The target is a stress-response A/B barrel domain-containing protein from Alphaproteobacteria.

Target sequence: MLLTRNRINRDVSAVTARPTLRHVVFFSAKDKADIPAIVEGLQLLSAIPHSTVFEVRQNNHRDALSSEVDVIVYAEFDSAEALSAYKADPLYEASIKAVRPLRDMRIAADF

Starting nanobody, numbered sequentially along the chain: QVQLQESGGGLVQAGGSLRLSCAASGRTSGITFMGWFRQAPGKEREFVAAVSGRLGRPYNADSVKGRFTISRDNAKNTVSLQMNSLKPEDTAVYYCAAFVKGSTGFGLEIYWGQGTQVTVSS

Predicted complex (target, then binder):
Amino acid sequence: MLLTRNRINRDVSAVTARPTLRHVVFFSAKDKADIPAIVEGLQLLSAIPHSTVFEVRQNNHRDALSSEVDVIVYAEFDSAEALSAYKADPLYEASIKAVRPLRDMRIAADF
Amino acid sequence: QVQLQESGGGLVQAGGSLRLSCAASGRTSGITFMGWFRQAPGKEREFVAAVSGRLGRPYNADSVKGRFTISRDNAKNTVSLQMNSLKPEDTAVYYCAAFVKGSTGFGLEIYWGQGTQVTVSS
């Protein structure tokens, strides 16, 4: 592990910045007046201990090609097991129950 | 830092009621939720209920839905948990919790009270 010529060509950006697993969830609101309540309910997820990075953000709508997303959850995990433990936490269920009646779309991706 | 002071625990018979209270002091402007967790002997600490400061919305674990009511007085930075229809399985140490925006990112950190014992006898 002391030396690899292939790492020298790419080592600064690839080694220090890359999480094992990214979890992204996009939401839309049934009623735009409920966006603050959706954000609040999703923020509860940030108290679940298994993620290494967690954000809830509103879409700033700078992209002209898409308008359907209102709120974004972005999270990073060290493993698939950590993501599974996150989803099993009672706070996860409490958040879902508070958000589900207010949201229309939910699309998730892991990568 | 946030400091939490709990009160209201005790011994009660099944079917009875108790009201827990918790006051937050210190750097309270960053508190986004206040709530309660509990820990029974030999079990992990589990979420019971929380209430948001800004919107005042309650969040409840399924096991207590309909029996426990959480409320918050933002002016006094206090949270209360009215526990009705208590069952022996509700026996635990109850911990007040304050959810505070963390210094390193966008997540919330939890500050804990010392805990108050609730014992429900059959």

Every structure and outcome here comes from computational prediction, and none has been measured in the laboratory.

Round 1 makes the CDR2 swaps S52Y/R54H/Y59N, and the modelled interaction is essentially unchanged. In the starting design, binder Ser52 and Tyr59 hydrogen-bond to target Glu40, and Tyr59 also bonds to the backbone of target Gly41 and lies against Leu44 and Ala98. In the variant the binder shifts, bringing its Tyr52 to target Ala98 and its Asn59 to target Lys97, while position 54 still makes no lasting contact. Binder Leu55 leaves target Ala37 and Glu40, but framework Phe37 meets target Pro90 and Leu91, which may offset the losses. The starting design remains the running best.

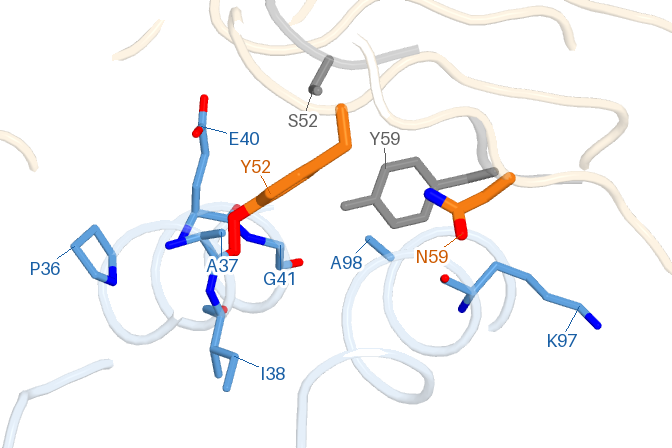
Y59N and S52Y near target Glu40, Lys97 and Ala98, with the old binder laid onto the new pose, old side chains in gray, new ones in orange and target residues in blue. Dashes in these pictures mark polar contacts in a single prediction; the discussion ignores those that don't recur across predictions.

Round 2 tries Y59R/F99I/F106R, which comes out far behind in the prediction. Besides Tyr59, the binder gives up CDR3 rings at Phe99, which covers target Leu44 and Ala47, and Phe106, which rests on target Glu55 and Arg57. The variant cannot be placed reliably on the target, so its contacts are unknown, and this round singles out none of the swaps.

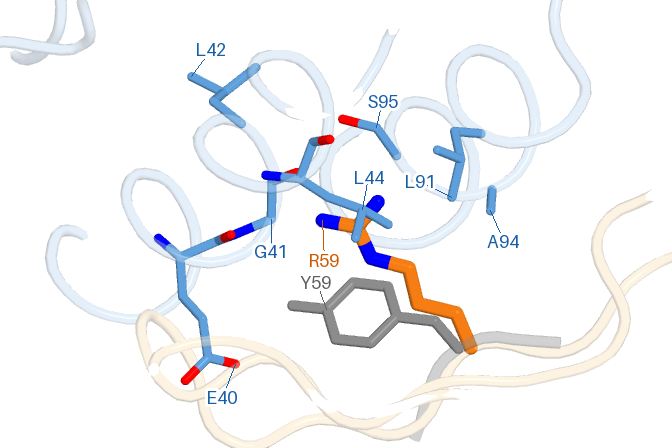
Y59R laid onto the earlier design's pose, near target Glu40, Gly41, Leu44 and Ala94.

In round 3, I110T alone gives a poorer predicted binder. Ile110 in CDR3 sits against Ala47 on a target helix, whereas threonine hardly reaches it. The smaller, more polar side chain probably covers the alanine methyl group less well.

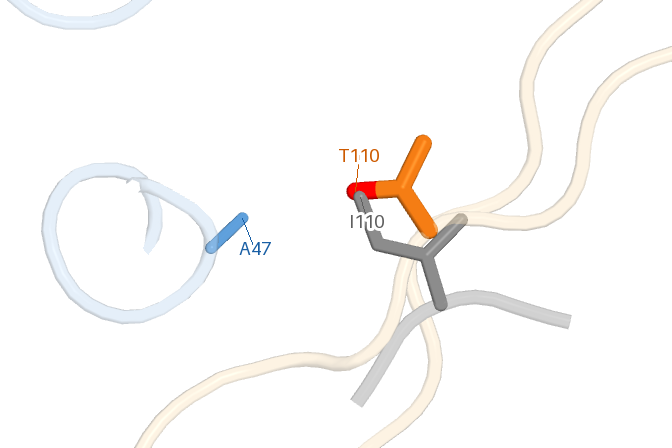
I110T beside target Ala47.

Round 4 introduces R57K/F106Y/I110L, and the prediction stays about level. Binder Arg57 in CDR2 leans on target Ala37, while lysine only brushes target Glu40, Ala98 and Leu102. Binder Tyr106 keeps the ring contact with target Glu55 and Arg57, hydrogen-bonds to that arginine, and makes its backbone bond with target Val56 instead of Gln43. Binder Leu110 still covers target Ala47, consistent with a preference for a sizeable aliphatic residue there. None of the swaps is kept.

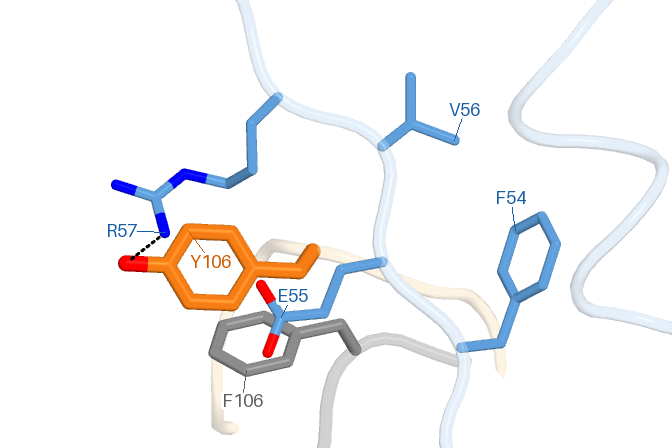
F106Y with target Phe54, Glu55, Val56 and Arg57.

With Y59R on its own in round 5, the modelled interaction gets much weaker. No dependable binding arrangement emerges, so this swap could by itself account for round 2. Since asparagine is tolerated here alongside the other round 1 swaps, losing the ring may not be the whole explanation. A long, positively charged side chain may be ill suited to the nonpolar surface of target Leu44 and Ala98, despite the acidic Glu40 nearby.

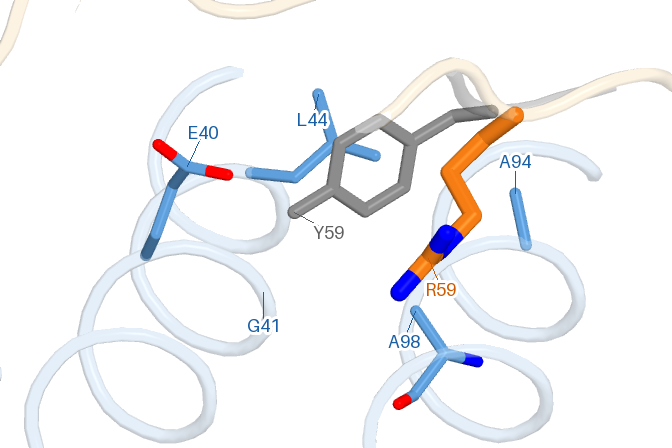
Y59R superimposed on the earlier design's pose, with target Glu40, Leu44 and Ala98.

Round 6 combines F33R/Y59W/L108Y and yields a much poorer predicted binder. In the running best, CDR1 Phe33 lies over target Glu40 and Leu44, and the backbone of CDR3 Leu108 hydrogen-bonds to target Ser46. The variant's position on the target is uncertain. A charge beside target Leu44 or the extra bulk of tryptophan at binder position 59 could be responsible, but the swaps cannot be separated.

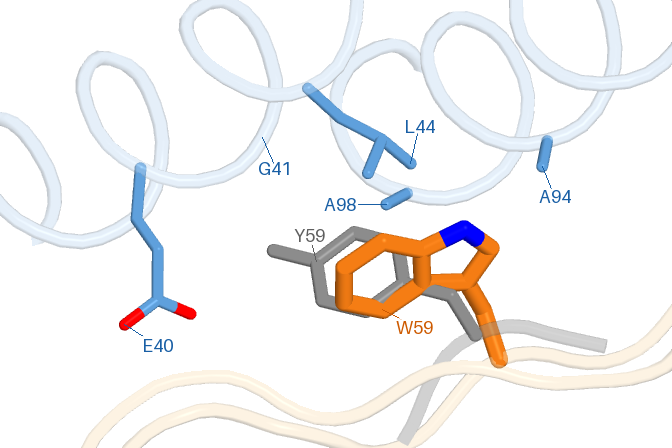
Y59W laid onto the earlier design's pose, among target Glu40, Gly41, Leu44, Ala94 and Ala98.

L108H, in round 7, comes out behind in the prediction. Where binder Leu108 offers a backbone hydrogen bond to target Ser46, histidine also bonds to that serine and additionally rests against target Gln43. These contacts do not explain the decline, although burying a more polar side chain may carry a cost.

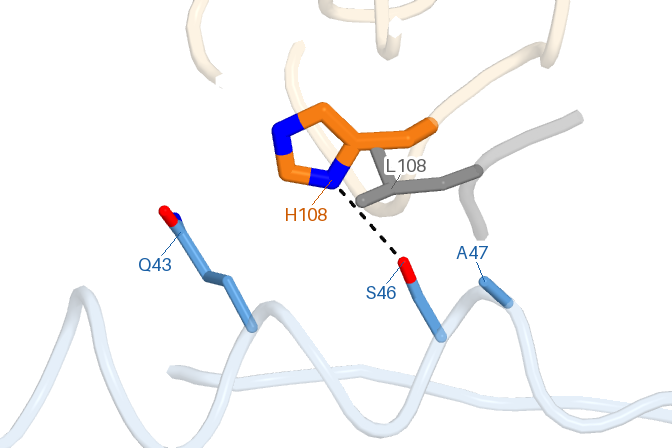
L108H next to target Gln43, Ser46 and Ala47.

Round 8 makes the single swap F99L, and the modelled interaction gets stronger. Binder Phe99 touches target Leu44 and Ala47, while leucine retains only Ala47, so added contact is not the explanation. A smaller, more adaptable hydrophobic side chain may let CDR3 settle more comfortably against the helix. The F99L design becomes the running best.

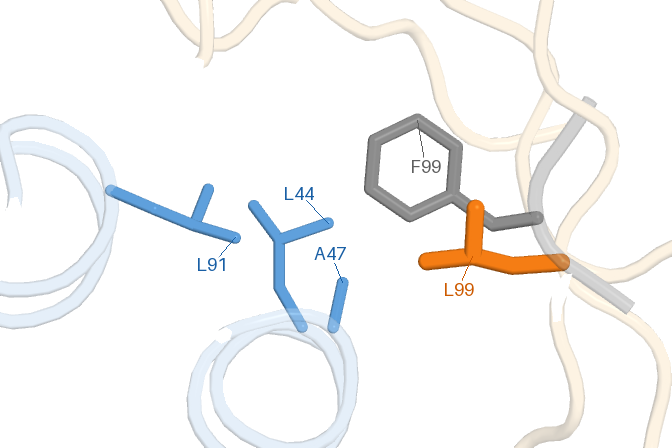
F99L with target Leu44, Ala47 and Leu91.

Round 9 adds F33L/G107Q/I110T to that design, and the result falls far behind in the prediction. The swaps remove the binder's ring from target Glu40 and Leu44, enlarge a CDR3 glycine that skims target Ser46 and Phe54, and repeat the threonine of round 3. No trustworthy pose remains to inspect. I110T plausibly contributes, given its effect alone, but each swap's share is unknown.

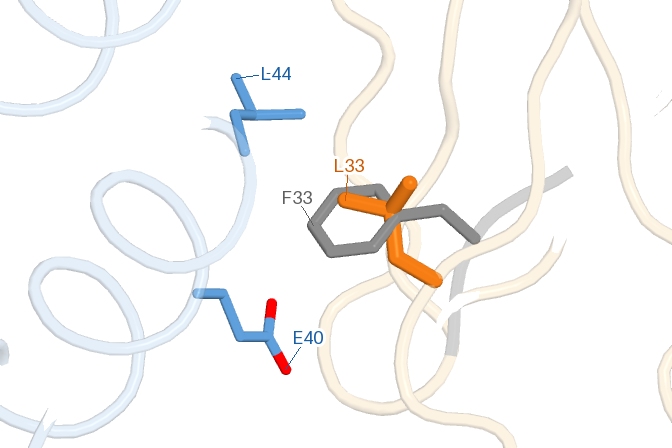
F33L beside target Glu40 and Leu44.

In round 10, F106Y alone leaves the modelled interaction much as it is. Either ring at binder position 106 lies on target Glu55 and Arg57, with a backbone-to-backbone hydrogen bond to target Val56, so the hydroxyl appears to add little. Elsewhere, binder Arg57 loses a hydrogen bond to the backbone of target Ala98. The swap is not carried forward.

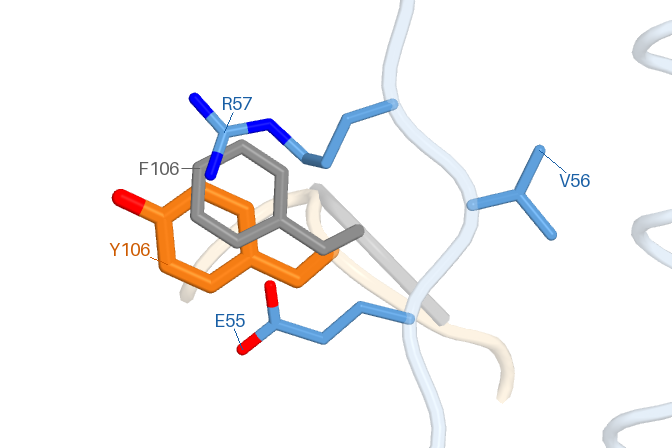
F106Y alongside target Glu55, Val56 and Arg57.

Round 11 tests F106Y/G107S/E109Y in CDR3, giving a better predicted binder. Binder Tyr106 stays on target Arg57 but lacks the earlier contacts with target Glu55 and Val56. Binder Ser107 only grazes target Ser46, and position 109 has no stable partner before or after.

The binder as a whole moves, however. Framework Phe37 gains target Pro90, and framework Phe47 trades target Leu91 for Glu93 and Ala94. Hydrogen bonds are lost from binder Arg57 to the target Ala37 backbone and from binder Tyr59 to target Glu40. The benefit may come from this reseating of the framework rings on the helix, though it cannot be assigned to one swap. All three enter the running best.

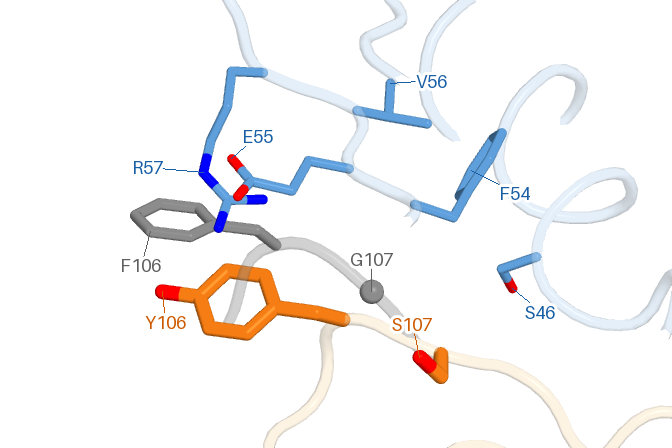
F106Y and G107S near target Ser46, Glu55, Val56 and Arg57.

Round 12 tries F33Y, and the modelled interaction gets weaker. Binder Tyr33 covers target Glu40 and Leu44 as phenylalanine does, and adds a hydrogen bond to the backbone of target Gly41. One reading is that the new bond does not repay the cost of stripping water from the hydroxyl. Phe33 stays in the binder.

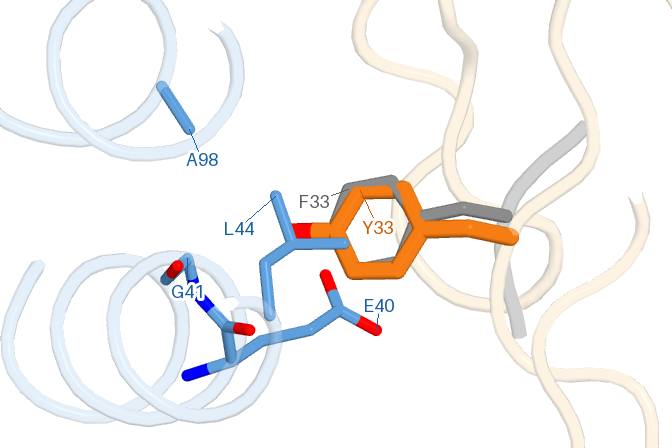
F33Y with target Glu40, Gly41, Leu44 and Ala98.

G30S/T32K/G102T, in round 13, comes out neither ahead nor behind in the prediction. Binder positions 30 in CDR1 and 102 in CDR3 make no persistent contact in either form. Binder Thr32 brushes target Glu40, and lysine just reaches target Glu40 and Gln43 without forming a salt bridge. These sites seem peripheral, and the running best is unchanged.

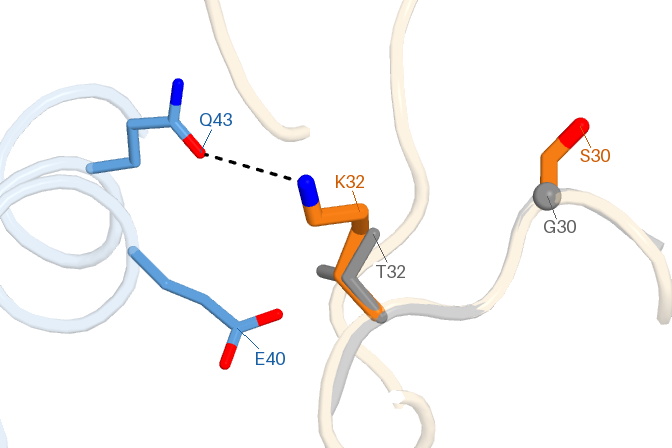
T32K and G30S, shown with target Glu40 and Gln43.

Round 14 restores a glycine with S107G, which makes no appreciable difference to the prediction. Binder Ser107 has only a glancing contact with target Ser46, and glycine is similarly light on target Gln43 and Ser46. The serine is retained but appears dispensable. Because F106Y alone is also neutral, the round 11 gain may stem from E109Y or from the swaps acting together.

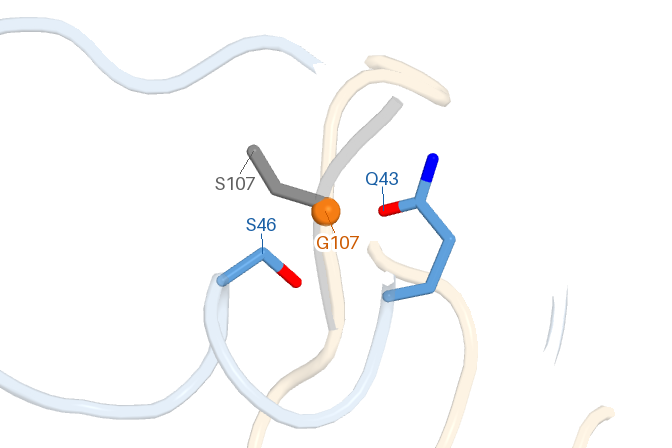
S107G near target Gln43 and Ser46.

Round 15 brings in G53I/P58I/K101L, and the design comes out ahead in the prediction. Binder positions 53 and 58 in CDR2 and 101 in CDR3 make no sustained contact with the target, before or after, so direct contacts offer no explanation. Replacing a glycine and a proline changes the shapes a loop can adopt, which might help to position neighbouring side chains. The three swaps pass together into the running best.

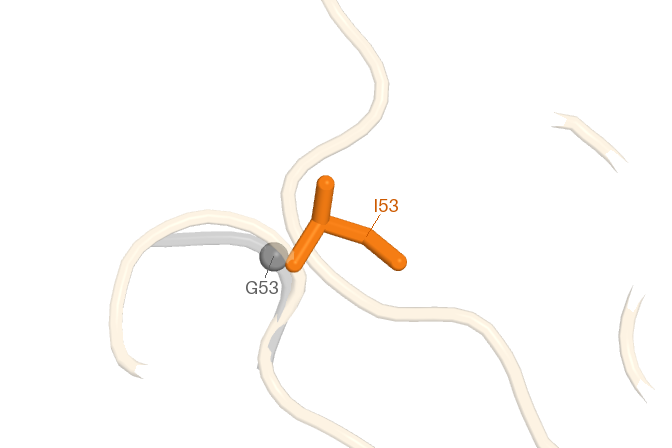
G53I, with no target residue close enough to be drawn.

With L55R/G105Y/L108Y in round 16, the modelled interaction gets far weaker. Binder Arg55 keeps the leucine's contacts with target Ala37 and Glu40, reaches target Pro36 and forms a salt bridge with the glutamate. Binder Tyr105 lies on target Glu55 and Arg57, whereas glycine only skims target Gln43. Binder Tyr108 meets target Ser46 and Phe54, giving up the leucine's hold on target Gln43 and Leu44 and its backbone bond to Ser46.

The binder also shifts, pulling its Phe37 off target Pro90 and its Phe47 off target Glu93 and Lys97. The new loop contacts look attractive individually, but they may come at the expense of a better overall fit.

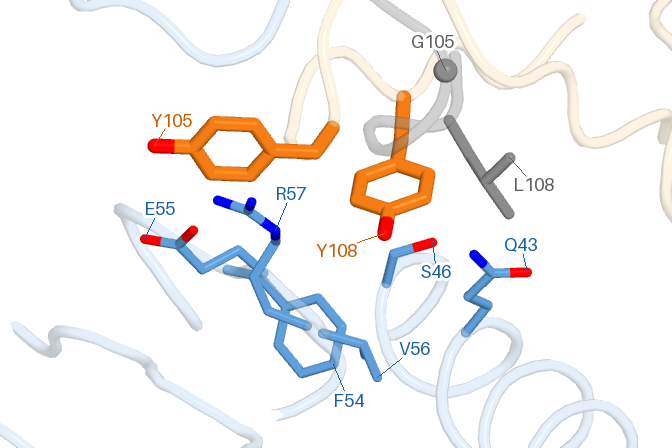
L108Y and G105Y near target Ser46, Phe54, Glu55 and Arg57, with the old binder laid onto the new pose.

Round 17 applies F33L/R54N/R57W, producing a far poorer predicted binder. In the running best, binder Arg57 forms a salt bridge with target Asp34 and lies along target Ala37 and Leu102. Binder Phe33 covers target Glu40 and Leu44, and binder Arg54 just reaches that glutamate. The variant has no reliable placement. Loss of the ring or of the salt bridge is a plausible cause, but neither is isolated here.

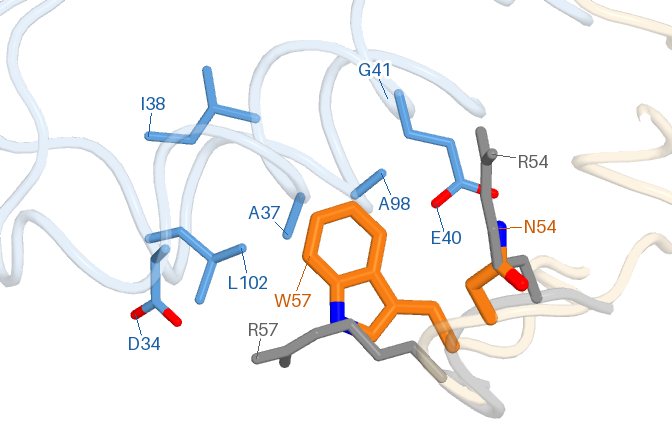
R57W and R54N with target Asp34, Ala37, Glu40 and Leu102.

In round 18, S52Y/L55G/S107N ends up far behind in the prediction. Binder Tyr52 preserves the serine's hydrogen bond to target Glu40 and also presses against it. Binder Asn107 makes fuller contact with target Ser46, and the backbone of binder Gly105 gains a bond to target Gln43. Glycine at binder position 55, however, loses the leucine's contacts with target Ala37 and Glu40. That loss may outweigh the additions, although the other swaps could also contribute.

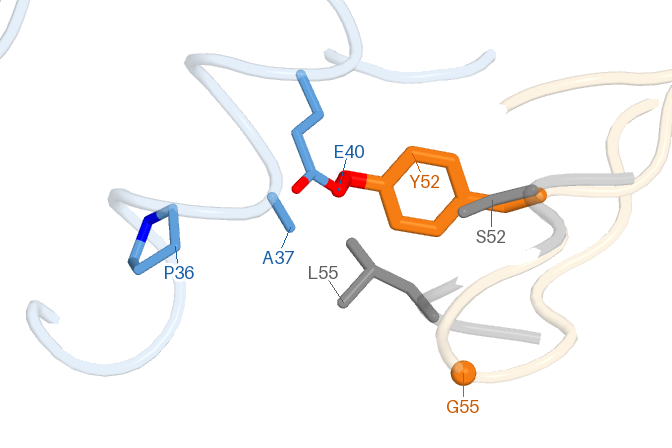
S52Y and L55G beside target Pro36, Ala37 and Glu40.

Round 19 tests R57G alone, and the modelled interaction becomes much weaker. Without the arginine side chain, the binder loses its salt bridge to target Asp34 and its contacts with target Ala37 and Leu102. It also moves, and as in round 16, framework Phe37 leaves target Pro90 while framework Phe47 slips from target Glu93 and Lys97 to Leu91. The arginine probably helps to anchor the pose through both its charge and its long aliphatic stem. The swap is not kept.

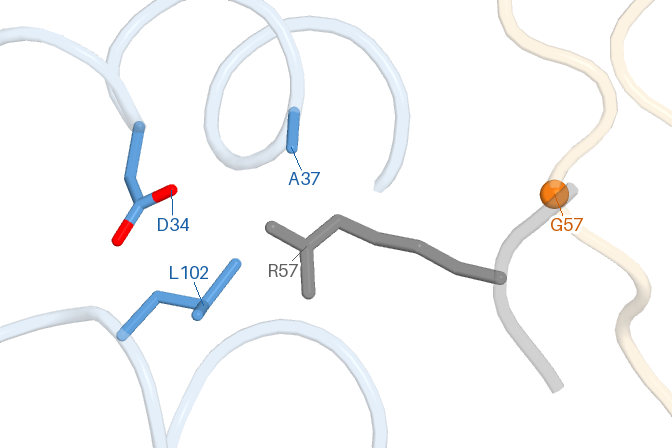
R57G with target Asp34, Ala37 and Leu102.

The best design overall is the one from round 15, carrying G53I/P58I/F99L/K101L/F106Y/G107S/E109Y. It is a far better predicted binder than the starting nanobody, and its interface is modelled with confidence.

Final sequence: QVQLQESGGGLVQAGGSLRLSCAASGRTSGITFMGWFRQAPGKEREFVAAVSIRLGRIYNADSVKGRFTISRDNAKNTVSLQMNSLKPEDTAVYYCAALVLGSTGYSLYIYWGQGTQVTVSS

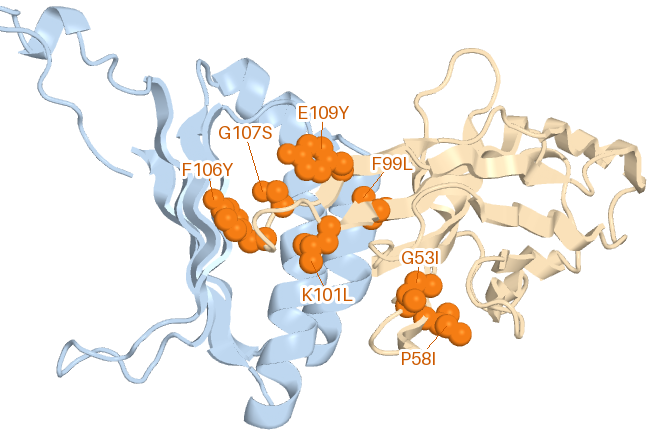
The whole final complex, with the target in pale blue, the binder in pale orange and the side chains that differ from the start as orange spheres.

The predictions favor a binder that covers the target's helices with hydrophobic side chains, supported by a few polar anchors. Along the target stretch from Asp34 to Ala47, they favor binder Phe33 over Glu40 and Leu44, binder Leu55 on Ala37 and Glu40, and binder Arg57 paired with Asp34, while binder Ser52 supplies a hydrogen bond to Glu40. In CDR3 they favor aliphatic residues: Leu99 between target Leu44 and Leu91, Leu108 on target Gln43 and Leu44 with its backbone bonded to Ser46, and Ile110 on target Leu91.

The target helix from Pro90 to Ala98 is met by the binder's aromatic Phe37, Phe47 and Tyr59, and binder Asp62 pairs with target Lys97 despite lying near Glu93, although the framework positions among these are untested. Either phenylalanine or tyrosine appears to suit binder position 106 against target Arg57, and loop positions without direct contact can also improve the prediction.

The single swaps that the predictions disfavor are arginine at binder position 59, glycine at 57, and the more polar Tyr33, His108 and Thr110. Combinations that shrink binder Phe33 or replace binder Leu55 also fare badly, with less certainty about the cause. On this target, an extra hydrogen bond or salt bridge is not expected to help if it comes at the cost of the hydrophobic fit.